Variants of a minibinder against a Caulobacter DUF2188 domain-containing protein

The target is a DUF2188 domain-containing protein from Caulobacter.

Target sequence: MRSIFVVSPFDGGWCVKVISTGEVMFFDTGGQAERRARALAGEARSYDGEAEVWIYDRTGRLVGRWIDDQYEIMTDPDDAVAA

Starting binder, the first parent sequence: SRPSLKELAREIEEIVERLLLAFGDPQAEREVAIRLAGLARLWSGDRGVSARVYRAIQAIVQKDPERLKIENRELQEYLKRKEAQ

Computed backbone of the complex, before any changes:
């Protein structure tokens, strides 16, 4: 089972979306959102699963992913996911 | 303590209907999304309620007022049925 947590901007702030449940959490900064998403991913891994955190920047581009505890930098424009 | 089902239905109906009149205003969208998320957390022990509130939040995040209308209607019908039990 693989859990996905999406970190993206929303209306002057940031949010974390839990793909499996539809839960959405709101934060003032991207750093706060990323830290929370990584904490949630850590919890998901400890229960029995794999987890990813997908990080979008303020222009809506996918700039990186945490896959378990390893960070993957998105360096190819084709890796970007349209909003 | 958390709101009753009647209070929940009334508050959500009021804030969603007000937001629909002002949809496109980022501050209004964010304020309502945050309030709905708080209500969902207060009702997190009831997956039928909380999941439906999150569906409404997703419609706001997706900038989709027609979906928000649908999700609000379905949520209101669910809350009314649940209260009658």

All structures and binding outcomes here are predicted by computation, and none has been measured.

Mutant 1. What happens when the binder changes from I to V at position 57, in helix 3? Result: Predicted binding is much stronger, and this mutant becomes the parent sequence. Both side chains rest against target V24 and F26, so the contacts alone do not explain the gain. Valine is also branched and hydrophobic but has one carbon fewer, which may let the helix settle more comfortably onto the target's strand.

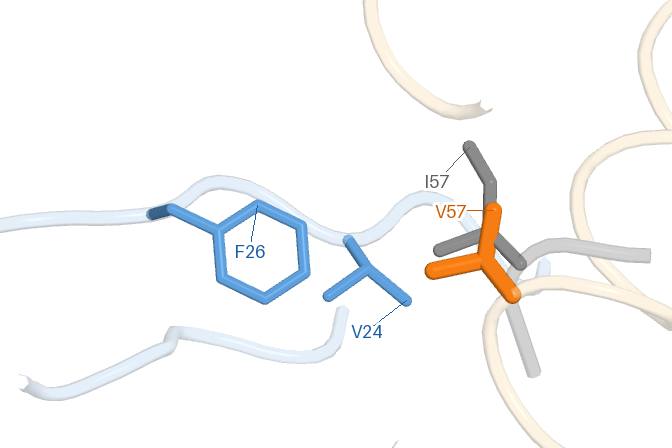
I to V at binder position 57, with the old side chain in gray, the new one in orange, and target V24 and F26 in blue. The close-ups each come from a single predicted structure, whose polar contacts are dashed; the text goes by what most predictions agree on, which may be fewer bonds.

Mutant 2. How does K to R at position 63, in a binder loop, affect the design? Result: Predicted binding is much weaker, so K63 stays. The lysine lies against target F10 and forms a salt bridge with target D11. Arginine keeps the salt bridge but loses F10, and the binder shifts. Positive charge alone therefore seems insufficient here.

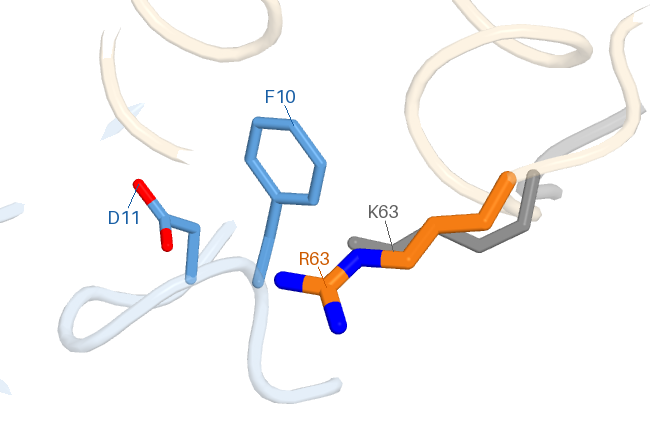
K to R at binder position 63, beside target F10 and D11.

Mutant 3. What follows from V to A at position 32, in the binder's helix 2? Result: The mutant has stronger predicted binding and becomes the parent sequence. Neither residue touches the target consistently, so no direct contact accounts for the gain. Alanine generally suits a helix better than valine does, and it may steady the helix that presents neighboring interface residues.

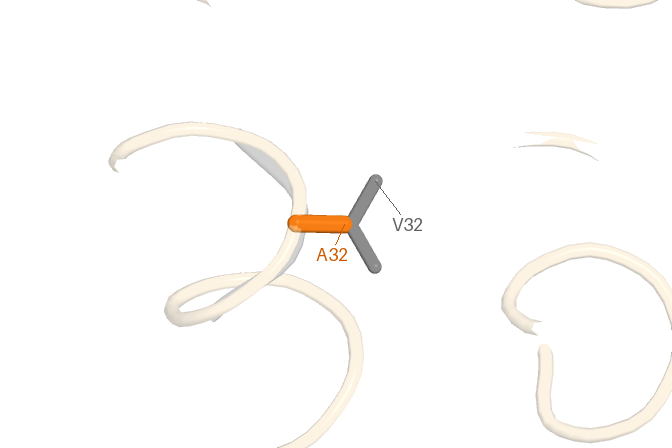
V to A at binder position 32, with no target residue close enough to be drawn.

Mutant 4. What is the effect of E to H at position 29, in helix 2? Result: Predicted binding becomes far weaker, and the replacement is dropped. Binder E29 sits near target D11, an apparently unfavorable meeting of negative charges. Histidine removes that pairing but only grazes target F10 and D11. Elsewhere, binder Y54 loses target V24 and binder K63 loses target F10, suggesting that the glutamate supports the interface indirectly.

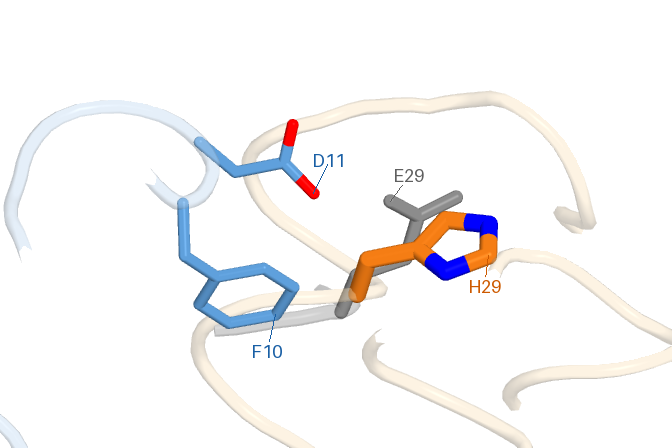
E to H at binder position 29, with target F10 and D11.

Mutant 5. How does the binder fare with Y to K at position 54, in helix 3? Result: Much weaker binding is predicted, and Y54 is retained. The tyrosine covers target G22, E23 and V24, whereas the lysine mutant cannot be placed reliably on the target. Although lysine could in principle pair with E23, its thin, flexible chain is probably a poor substitute for tyrosine along this strand.

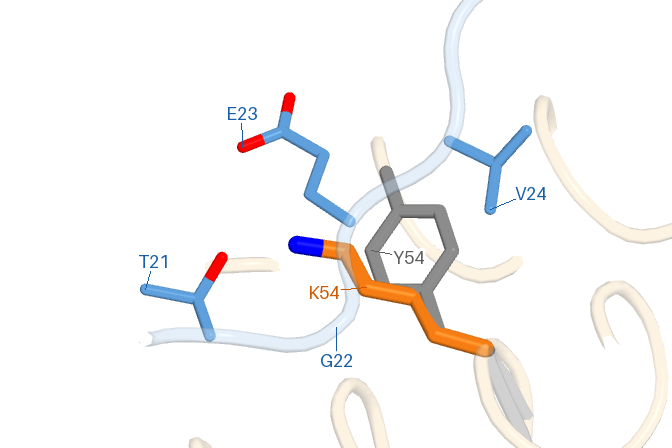
Y to K at binder position 54, overlaid on the parent pose near target T21, G22, E23 and V24.

Mutant 6. What does R to H at position 30, in helix 2, do? Result: It makes predicted binding much weaker, leaving the parent sequence unchanged. Binder R30 leans on target D11, and in the starting design it also forms a salt bridge with target D28 and a hydrogen bond to the backbone of target F27. With histidine, no dependable arrangement emerges. A shorter, mostly uncharged side chain plausibly suits this acidic region less well.

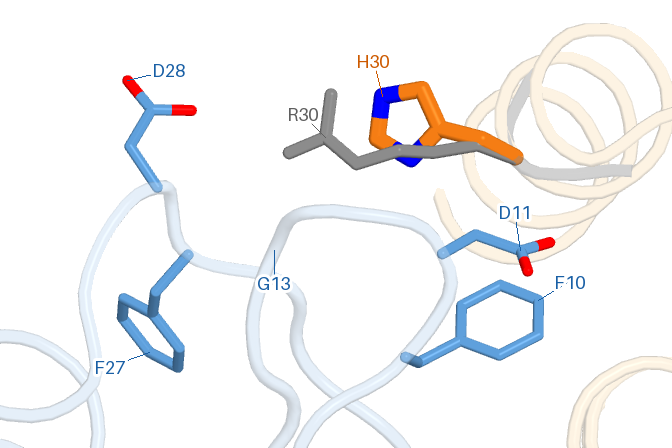
R to H at binder position 30, overlaid on the parent pose among target F10, D11, G13, F27 and D28.

Mutant 7. What comes of Q to L at position 58, in helix 3? Result: Predicted binding is far weaker, and leucine is not kept. Binder Q58 touches target K17 and G22, hydrogen bonding to K17 and to the backbone of G22. The leucine side chain can make neither bond, and the binder adopts a different pose with L58 against target Y56 and G60. The original site appears to need a polar partner for K17.

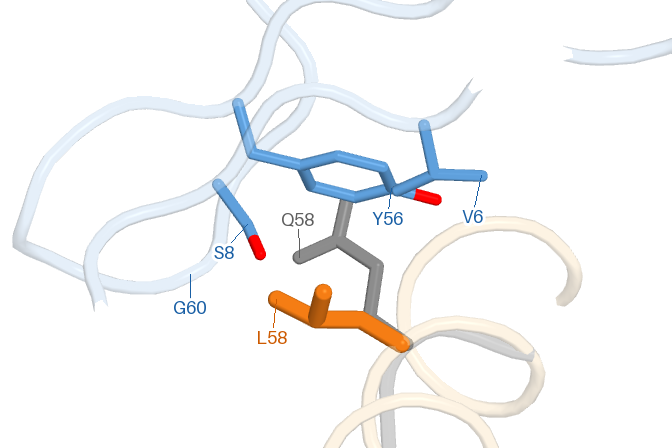
Q to L at binder position 58, with the parent overlaid on the mutant's pose near target V6, S8, Y56 and G60.

Mutant 8. How does P to H at position 26, in helix 2, compare with the parent sequence? Result: Its predicted binding is much weaker, so proline remains. Both residues contact target D11, which leaves the loss unexplained by contacts. Proline's compact ring and restricted backbone may help shape this end of the helix where it meets the target's loop.

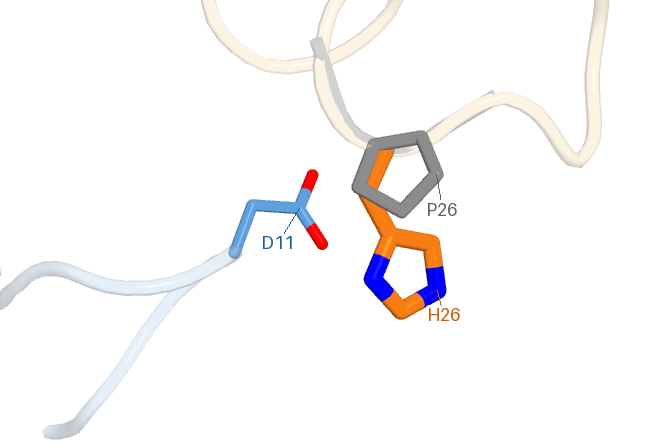
P to H at binder position 26, next to target D11.

Mutant 9. What happens with A to M at position 37, in helix 2? Result: Binding is predicted to be far weaker, and A37 stays. The alanine's methyl group sits against target F26, while the methionine mutant has no reliably modelled position on the target. Both side chains are nonpolar, so the likely problem is too little room for the longer one.

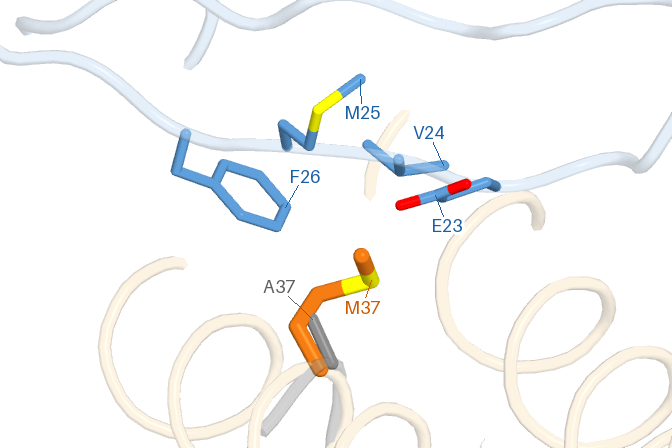
A to M at binder position 37, overlaid on the parent pose beside target E23, V24, M25 and F26.

Mutant 10. What is the outcome of R to G at position 47, in helix 3? Result: Predicted binding is much weaker, and the parent sequence stands. Binder R47 touches target T21 and hydrogen bonds to its backbone. With glycine, the binder's placement becomes uncertain. This replacement removes the contacting side chain and its charge while also making the backbone more flexible, so this mutant alone cannot separate the possible causes.

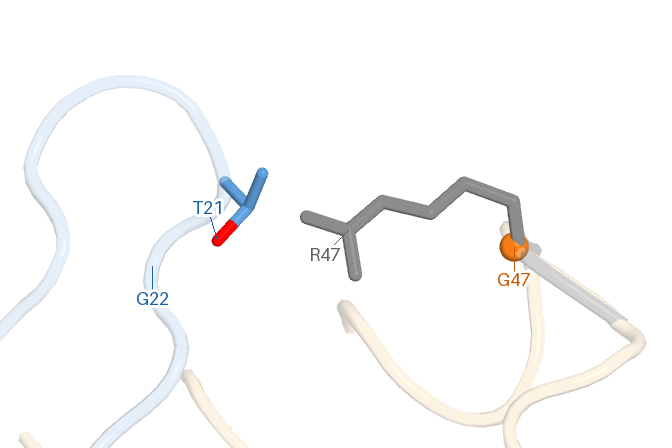
R to G at binder position 47, overlaid on the parent pose near target T21 and G22.

Mutant 11. How does the design respond to Y to F at position 54, in helix 3? Result: The replacement gives much weaker predicted binding and is set aside. Tyrosine lies across target G22, E23 and V24, but phenylalanine holds no consistent contact, and the binder moves. Only the hydroxyl group is missing. Taken with the lysine mutant, this suggests that the whole tyrosine side chain matters, although no specific hydrogen bond is identified to explain it.

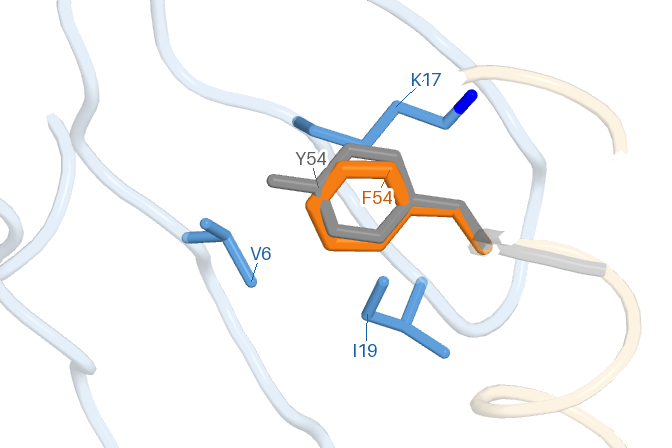
Y to F at binder position 54, with the parent overlaid on the mutant's pose near target V6, K17 and I19.

Mutant 12. What follows from K to F at position 63, in the binder's loop? Result: Far weaker binding is predicted, so lysine is kept. Binder K63 engages both target F10 and D11, whereas the mutant yields no trustworthy model of the complex. Phenylalanine could in principle meet the F10 ring, but it cannot form a salt bridge. Together with the arginine mutant, this suggests that the position must supply both contacts at once.

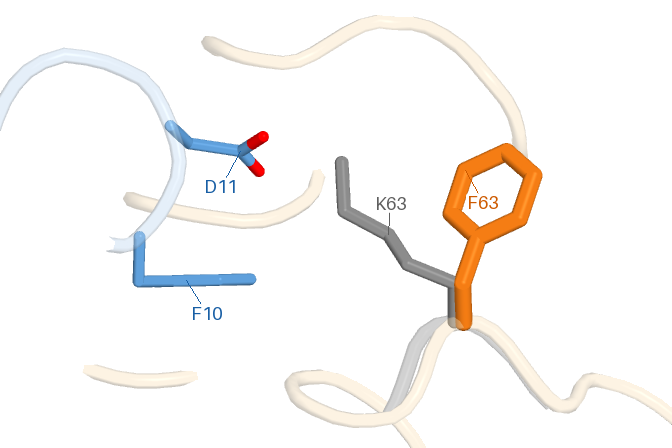
K to F at binder position 63, overlaid on the parent pose beside target F10 and D11.

Mutant 13. What does R to K at position 47, in helix 3, do? Result: Predicted binding is about the same, and the parent sequence keeps R47. Lysine makes no lasting contact with the target, so arginine's contact and backbone hydrogen bond with target T21 appear dispensable. The loss with glycine more likely reflects a less stable helix or the missing positive charge.

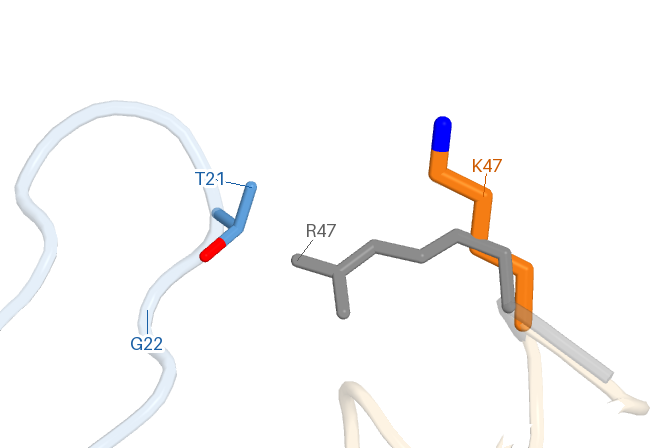
R to K at binder position 47, with target T21 and G22.

Mutant 14. How does I to L at position 34, in helix 2, turn out? Result: Predicted binding is much weaker, and I34 remains. Both side chains touch target F26, so the contacts offer no clear reason. The two are equal in size but branch at different carbons, which suggests that exact shape matters, either against the ring or within the binder.

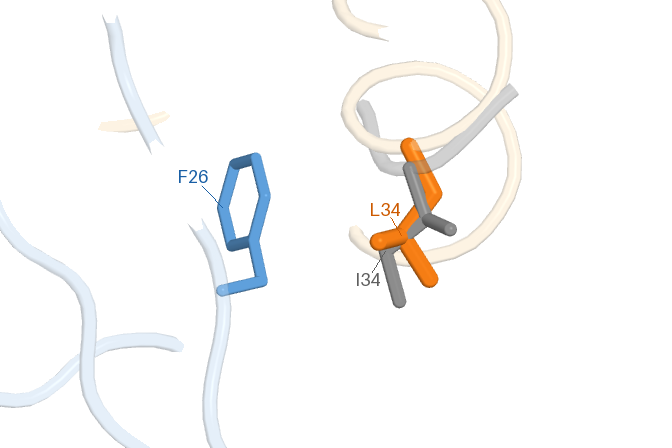
I to L at binder position 34, beside target F26.

Mutant 15. What is the effect of Q to D at position 58, in helix 3? Result: Predicted binding is stronger, and this mutant becomes the parent sequence. Glutamine's hydrogen bonds to target K17 and the backbone of target G22 give way to a salt bridge between aspartate and K17. The charge pairing appears to outweigh the lost G22 contact. This fits the leucine mutant, which offers K17 neither a hydrogen bond nor a charge.

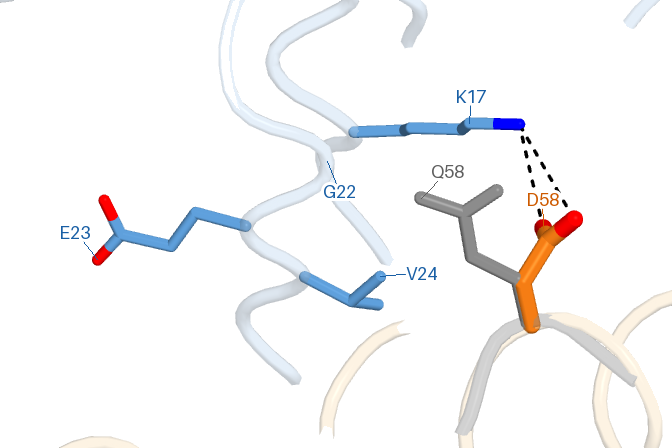
Q to D at binder position 58, with target K17, G22, E23 and V24.

Mutant 16. What comes of E to Y at position 29, in helix 2? Result: The mutant shows much weaker predicted binding and is not carried forward. Tyrosine removes the negative charge near target D11 but only brushes that residue and target F10. Binder R30 gains contacts with both, apparently without making up the difference. As with histidine at position 29, binder K63 comes away from target F10.

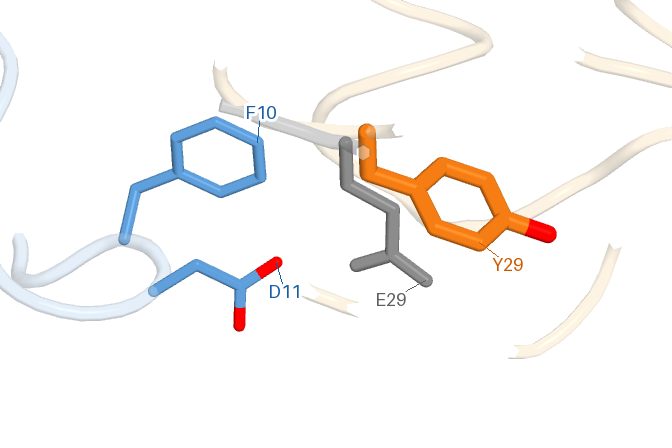
E to Y at binder position 29, near target F10 and D11.

Mutant 17. How does the binder fare with E to K at position 29, in helix 2? Result: Binding is predicted to be much weaker, so E29 stays. Reversing the charge might be expected to attract target D11, yet lysine makes only glancing contact with it and with target F10. Binder K63 again loses F10, as it does with every replacement tried at position 29. One possible explanation is that the glutamate's negative charge helps hold K63 in place.

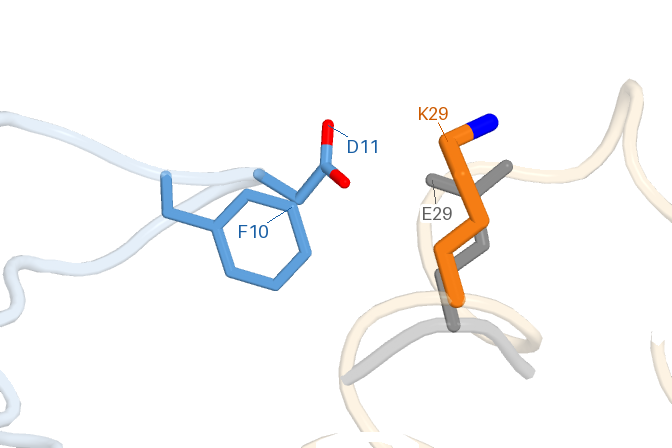
E to K at binder position 29, alongside target F10 and D11.

Mutant 18. What happens with V to E at position 61, in helix 3? Result: Predicted binding is far weaker, and valine is retained. Binder V61 nestles against the rings of target F10 and F26, while the glutamate mutant finds no well-defined placement. Burying a charge in this hydrophobic patch would probably cost it contact with water and offer little in return.

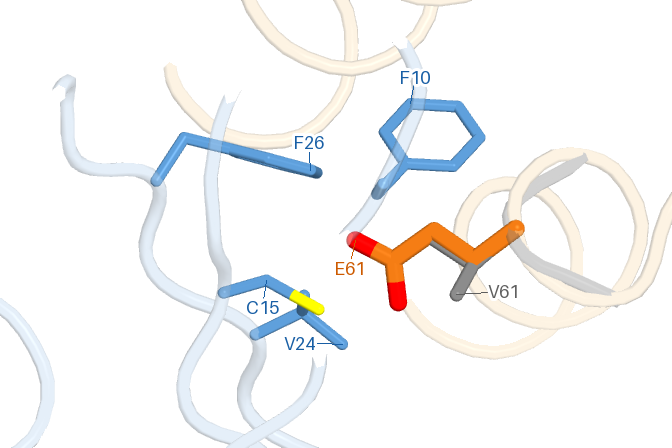
V to E at binder position 61, overlaid on the parent pose among target F10, C15, V24 and F26.

The best design overall is mutant 15, which combines I to V at position 57, V to A at position 32 and Q to D at position 58. Its predicted binding is much stronger than that of the starting binder, and its interface is modelled with confidence.

Final sequence: SRPSLKELAREIEEIVERLLLAFGDPQAEREAAIRLAGLARLWSGDRGVSARVYRAVDAIVQKDPERLKIENRELQEYLKRKEAQ

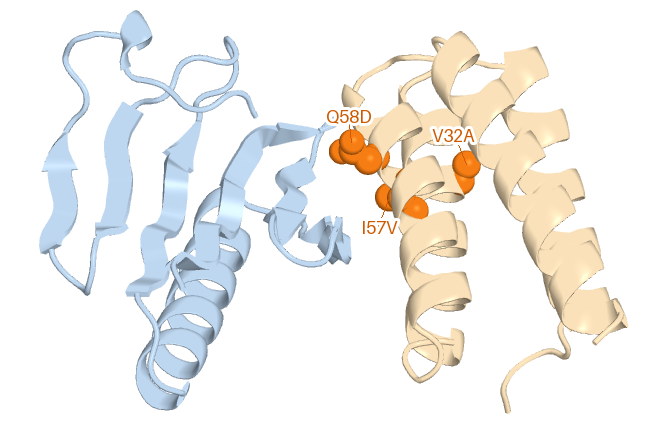
The whole final complex, with the target in pale blue, the binder in pale orange and the side chains that differ from the start as orange spheres.

The predictions favor a binder that covers target F10, V24 and F26 with closely fitted nonpolar side chains. Binder A33, I34 and A37 in helix 2 and V57, I60 and V61 in helix 3 form this surface, although positions 33 and 60 are not varied. Size and shape both appear to count: valine is preferred to isoleucine at 57, alanine to methionine at 37, and isoleucine to leucine at 34.

Around that patch, the predictions favor tyrosine at binder position 54 along target G22, E23 and V24, and aspartate at 58 opposite target K17. They also favor lysine at 63, which reaches both target F10 and D11, arginine at 30, which pairs with target D28 in the final design, and proline at 26 beside target D11. Alanine is preferred to valine at 32 without any steady target contact, and either arginine or lysine serves at 47.

The replacements to avoid, on these predictions, are those that add bulk or charge to the hydrophobic center, remove polarity at 58, exchange the tyrosine at 54 or put glycine at 47. Even conservative replacements can be costly. Binder E29 is best left in place despite its like-charged neighbor, target D11, because histidine, tyrosine and lysine there all give much weaker predicted binding.